# Side-chain swaps in a minibinder against an H-NS-like protein

The target is the DNA-binding protein H-NS-like C-terminal domain-containing protein from Burkholderiaceae.

Target sequence: MSLESERAAAIVWIRVQMARHGLTLADLQAAGCFAVVVPPPAPAPAPTRTYRDAEGRKWDGQGEMPAWLQWAVNAGQSAEHFRVG

Starting binder sequence: SEWLRRLSPEDRRHYDYGLRILREELPGGSEAERERIARAAIEDARRQPKGSSRLEAIRFIRRKGRRLLIRAYGDPELASRIVLNAMAAMAMQ

Structure prediction before any mutation:
Amino acid sequence: MSLESERAAAIVWIRVQMARHGLTLADLQAAGCFAVVVPPPAPAPAPTRTYRDAEGRKWDGQGEMPAWLQWAVNAGQSAEHFRVG
Amino acid sequence: SEWLRRLSPEDRRHYDYGLRILREELPGGSEAERERIARAAIEDARRQPKGSSRLEAIRFIRRKGRRLLIRAYGDPELASRIVLNAMAAMAMQ
Repeated sequence: MSLESERAAAIVWIRVQMARHGLTLADLQAAGCFAVVVPPPAPAPAPTRTYRDAEGRKWDGQGEMPAWLQWAVNAGQSAEHFRVG
Repeated sequence: SEWLRRLSPEDRRHYDYGLRILREELPGGSEAERERIARAAIEDARRQPKGSSRLEAIRFIRRKGRRLLIRAYGDPELASRIVLNAMAAMAMQ
């Protein structure tokens, strides 16, 4: 078995065991799994959307709409045309 | 296959889950290889007794997962971080 296959098999084994035992985030927290290195499992608010034009300008959907996107919307295009995420 | 038909509904869900993970972790593998790996994970889980406390289950998964990953990565500290990341990823699903 290749090294890549061994890595994948180990990851799958871990995740299958977690699912089979019904382990939750609270269980891992109570066991002290997140005391030091792993970021808190509480979800940080992720950007809900990412928008990008053909020139690579980006907007994460937070705050005021950038001029390049505002102009397209004012011209009648849907902002969804520019959505990537 | 006859093996899939004999699985309990719970084990079938875990098998299907394993295949979904393998498509991300082993994208260059064949379907047969991914099925073999997922089957092996289920068969191994079926040989292990249930009834451990949640803490004991977590300790077992961390200990064995670390050993498996040391063999795959050759670095004990990296293996420990990957085990924790994999467990956290599952818990956030």

All structures and binding outcomes described here are computed predictions, and none has been measured.

## 1. K64I/L84W

The modeled complex suggests that K64I/L84W loosens binding relative to the starting design. In binder helix 4, Ile64 rests against target Trp13 as lysine does, while Trp84 in helix 5 keeps target Cys33 and adds Phe34. These contacts do not explain the loss, and neither swap is kept.

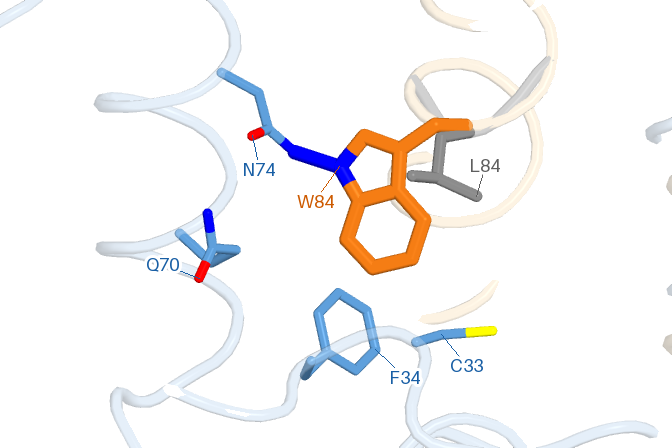
L84W near target Cys33, Phe34, Gln70 and Asn74, with the old binder overlaid on the new pose, the old side chain gray, the new one orange and target residues blue. The close-ups each come from a single predicted structure, whose polar contacts are dashed; the text follows the consensus of the predictions, so the two can differ.

## 2. A41I

Introduced into the starting binder, A41I is a predicted improvement. Ala41 in helix 3 only grazes the target, whereas isoleucine packs against target Val12, Trp13 and Val16. Binder Tyr17 also gains contact with target Val16. The larger side chain probably fills a hydrophobic gap, and the swap is carried forward.

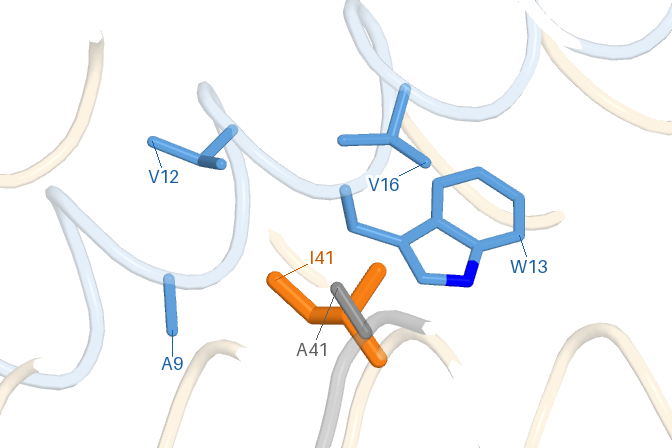
A41I with target Ala9, Val12, Trp13 and Val16.

## 3. Y73D

With Y73D, the binder likely ranks below the best design so far in predicted binding. This helix 4 position trades packing against target Arg7 for a salt bridge with it, and binder Tyr17 loses target Val16 and Ala19. Stripping water from a carboxylate here may cost more than the ion pair returns. Tyr73 stays.

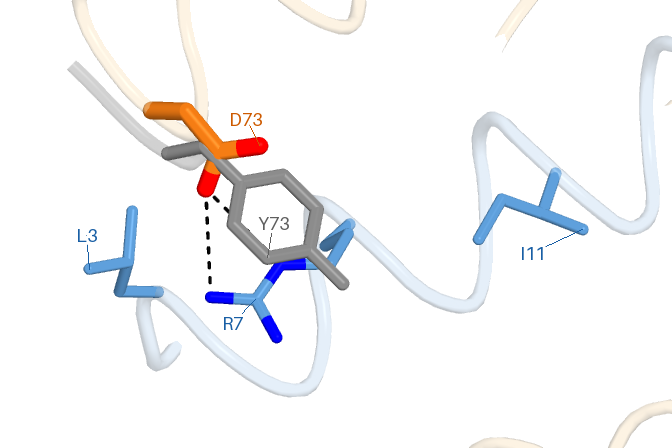
Y73D with target Leu3, Arg7 and Ile11.

## 4. R62F

Computationally, the binder carrying R62F binds less well than the best design so far. Arg62 in helix 4 lies against target Cys33, but phenylalanine finds no lasting contact, and binder Tyr17 loses target Ala19. Either loss may contribute, though the cause is uncertain. Arg62 is retained.

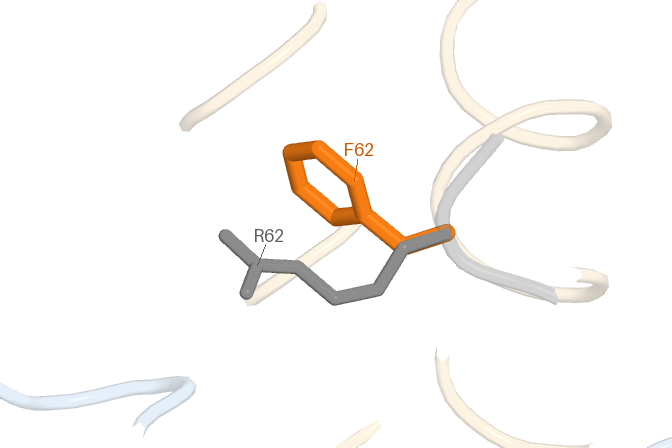
R62F, with the old binder overlaid on the new pose and no target residue near enough to draw.

## 5. H14Y/R62Y

H14Y/R62Y leaves predicted binding about unchanged. Tyr14 in helix 2 keeps the histidine's contact with target Arg20 and adds Ala19. Binder position 62 again lets go of target Cys33, and binder Tyr17 loses its hydrogen bond to target Arg15. Gains and losses may cancel, and the pair is set aside.

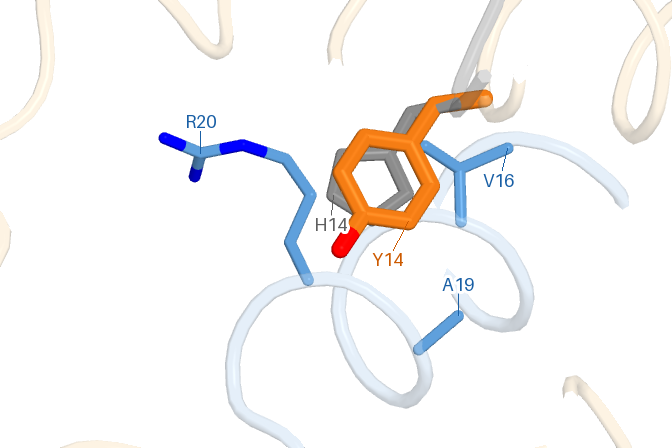
H14Y with target Val16, Ala19 and Arg20.

## 6. A45Q

For A45Q, the prediction is that binding stays flat. Glutamine in helix 3 preserves the alanine's packing against target Arg20 and adds a hydrogen bond to Gln17, while the bond from binder Tyr17 to target Arg15 disappears. Exchanging polar contacts plausibly yields little, and Ala45 stays.

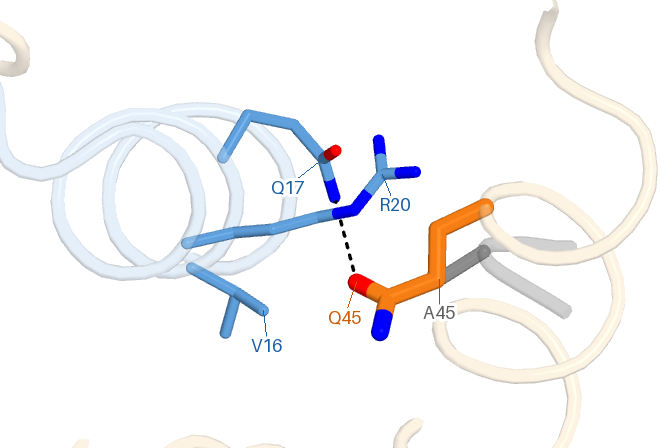
A45Q with target Val16, Gln17 and Arg20.

## 7. L26F/L55F

The modeled complex suggests that L26F/L55F makes little difference to binding versus the best design so far. Binder loop residue 26 still covers target Glu4, Ser5 and Ala8, and residue 55 in helix 4 still meets target Ala31. The rings reach no new partners, while binder Leu22 loses target Ala8 and binder Glu33 loses its hydrogen bond to target Ser5. Both leucines stay.

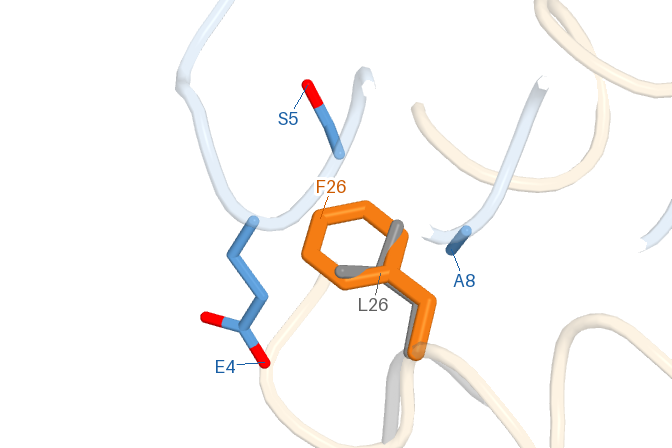
L26F with target Glu4, Ser5 and Ala8, the old binder overlaid on the new pose.

## 8. I58W

Introduced into this binder, I58W is a large predicted setback. Ile58 in helix 4 nestles among target Leu23, Asp27, Leu28 and Ala31, whereas tryptophan gives up Leu23 and Asp27 and reaches Cys33. Binder Arg62 loses that cysteine, and binder Arg54 loses its hydrogen bond to the target Gly22 backbone. The indole seems too bulky for this site, and the swap is dropped.

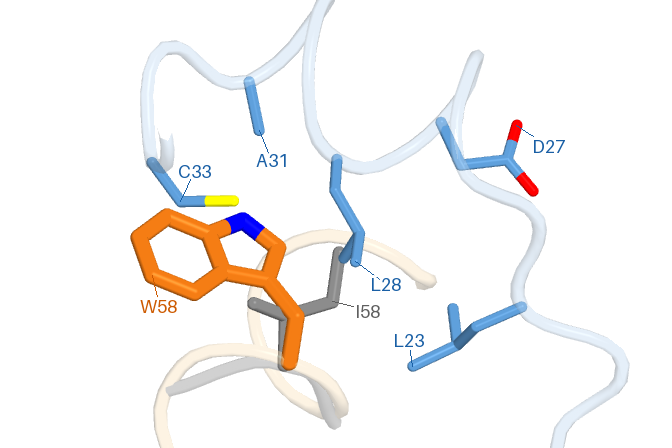
I58W with target Leu23, Asp27, Leu28, Ala31 and Cys33.

## 9. L22K/F60Y

With L22K/F60Y, the binder is expected to rank below the best design so far. Residue 22 in helix 2 still touches target Ala8 and Val12, and residue 60 in helix 4 still touches target Trp13. However, binder Tyr17 loses target Val16 and Ala19, and binder Glu25 loses target Ile11. A charge on a nonpolar patch may unsettle helix 2, but the added hydroxyl could also matter. Neither swap is kept.

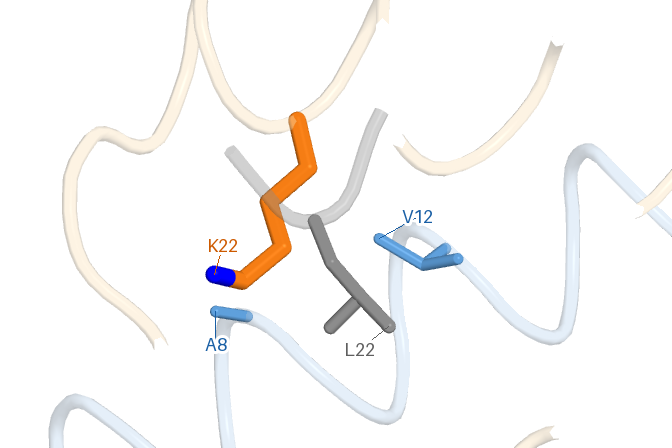
L22K with target Ala8 and Val12, the old binder overlaid on the new pose.

## 10. Q93K

Computationally, the Q93K variant binds comparably to the best design so far. The binder's terminal glutamine only brushes target Arg15, and lysine makes no persistent contact. The position appears too peripheral to matter, and Gln93 stays.

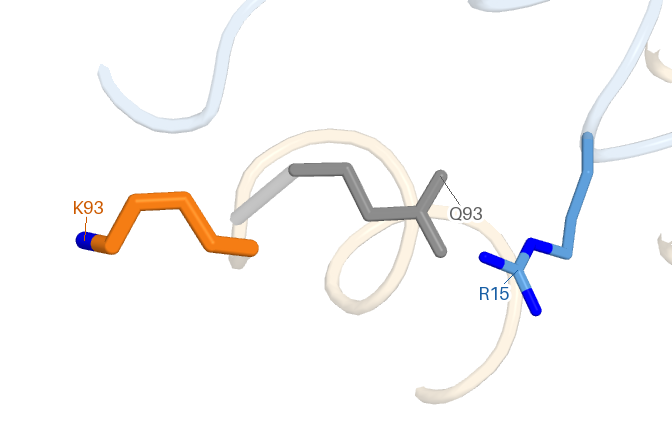
Q93K with target Arg15.

## 11. I21A

I21A strengthens predicted binding. Ile21 in helix 2 contacts target Val12 and Arg15, while alanine keeps only Val12, and binder Tyr17 loses target Ala19. In return, binder Glu24 and Glu25 form salt bridges with target Arg15. Removing bulk probably lets the arginine approach these carboxylates. The swap is carried forward with A41I.

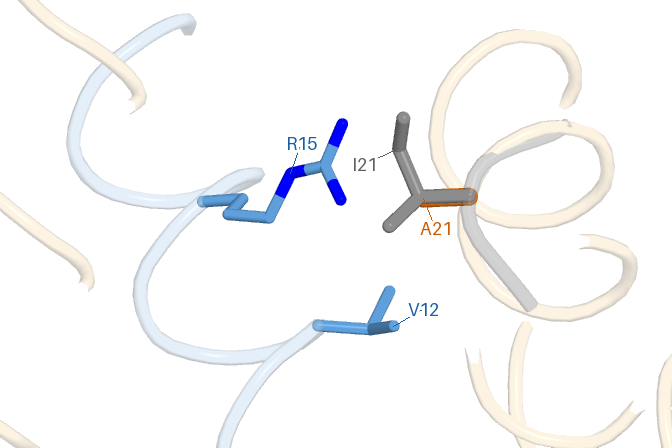
I21A with target Val12 and Arg15.

## 12. A45Q

For A45Q, now on the I21A/A41I background, the computed call is that binding is flat. Gln45 again adds a hydrogen bond to target Gln17 and keeps the alanine's contacts with Arg20. Binder Gln48 changes how it bonds to that arginine, and binder Lys50 also engages it. Competition from water may limit the value of these polar contacts, and the swap is left out.

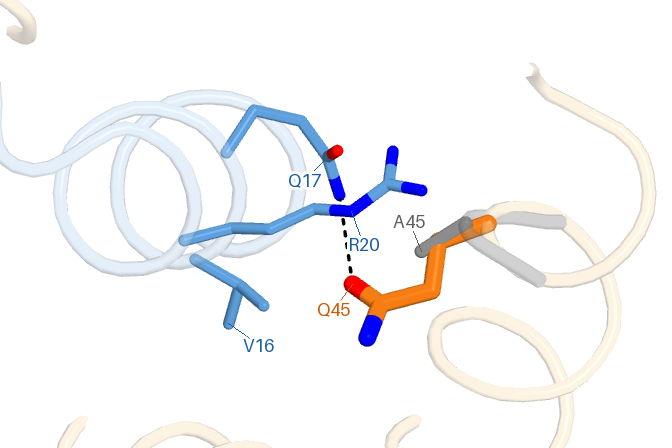
A45Q beside target Val16, Gln17 and Arg20.

## 13. I41Y/M87I

The modeled complex suggests that I41Y/M87I greatly loosens binding versus the best design so far. Tyr41 retains the isoleucine's partners and adds packing and a backbone hydrogen bond at target Ala9. In helix 5, Ile87 keeps target Met18 but loses Leu28, and binder Ala88 and Ala91 lose target Phe34 and Thr24, respectively. Poorer seating of helix 5 or crowding by tyrosine could be responsible. Both swaps are dropped.

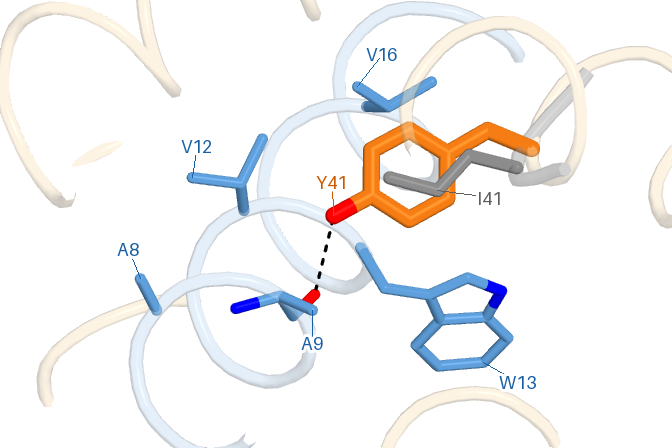
I41Y with target Ala8, Ala9, Val12, Trp13 and Val16, the old binder overlaid on the new pose.

## 14. I61S/Y73S

Introduced into helix 4, I61S/Y73S is a large setback for predicted binding. Ile61 packs against target Gln17 and Met18, whereas serine only skims Trp13 and Gln17. Binder Ser73 leaves target Arg7, which also loses its hydrogen bond to the binder Ala72 backbone. Lost nonpolar packing is a likely cause, though the two effects cannot be separated. Neither swap is kept.

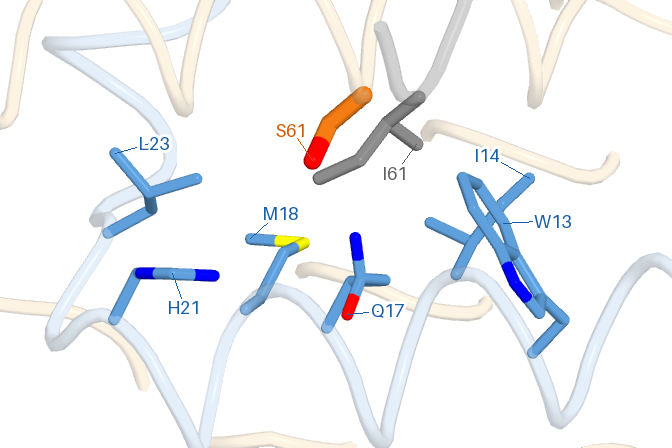
I61S with target Trp13, Ile14, Gln17, Met18, His21 and Leu23.

## 15. Y73V

With Y73V, the binder is expected to rank alongside the best design so far. Valine scarcely reaches target Arg7, and the binder Ala72 backbone bond is again lost, but binder Ile61 gains target Ile14 and binder Leu69 gains target Arg7. The ring thus seems dispensable, which hints, without proving, that I61S matters more in the preceding variant. Tyr73 stays.

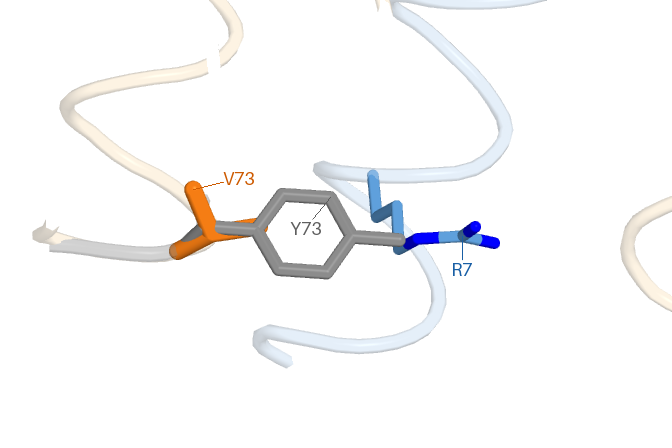
Y73V with target Arg7, the old binder overlaid on the new pose.

## 16. I58V/M90A

Computationally, the binder carrying I58V/M90A binds more favorably than the best design so far. Val58 keeps all the isoleucine's partners, and Ala90 in helix 5 keeps target Arg15 and Met18 but releases Ala19. Binder Tyr17 picks up that alanine, binder Ala21 reaches target Arg15, and binder Leu69 replaces Ile82 against target Ile11. Smaller side chains may let the helices settle closer, but neither swap can be credited alone. Both are kept.

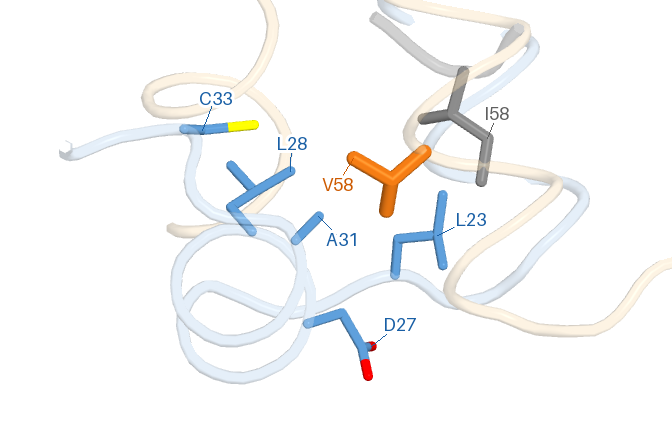
I58V with target Leu23, Asp27, Leu28, Ala31 and Cys33.

## Overall best design and target preferences

The best design carries I21A/A41I/I58V/M90A. It is predicted to bind far better than the start, with a confidently modeled interface.

Final binder sequence: SEWLRRLSPEDRRHYDYGLRALREELPGGSEAERERIARAIIEDARRQPKGSSRLEAVRFIRRKGRRLLIRAYGDPELASRIVLNAMAAAAMQ

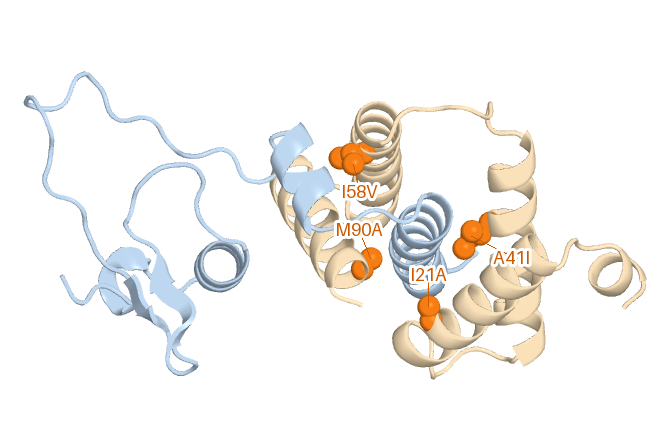
The whole final complex, with the target pale blue, the binder pale orange and side chains that differ from the start as orange spheres.

The predictions favor nonpolar side chains sized to the target's helical surface: binder Ile41 against target Val12, Trp13 and Val16, and a compact branched residue at binder position 58 against target Leu23, Leu28 and Ala31. Paired swaps tentatively support keeping binder Ile61 and Met87 against target Met18, Leu22 against target Val12, and a small residue at binder position 90. Around target Arg15, the models favor alanine at binder position 21, with Glu24 and Glu25 supplying the opposite charge.

The predictions disfavor tryptophan at binder position 58, aspartate at 73 and phenylalanine at 62, as well as the K64I/L84W, L22K/F60Y, I41Y/M87I and I61S/Y73S pairs. Glutamine at 45 and larger rings at 26 and 55 bring no predicted benefit, so a close fit appears to count for more than added bulk or extra hydrogen bonds.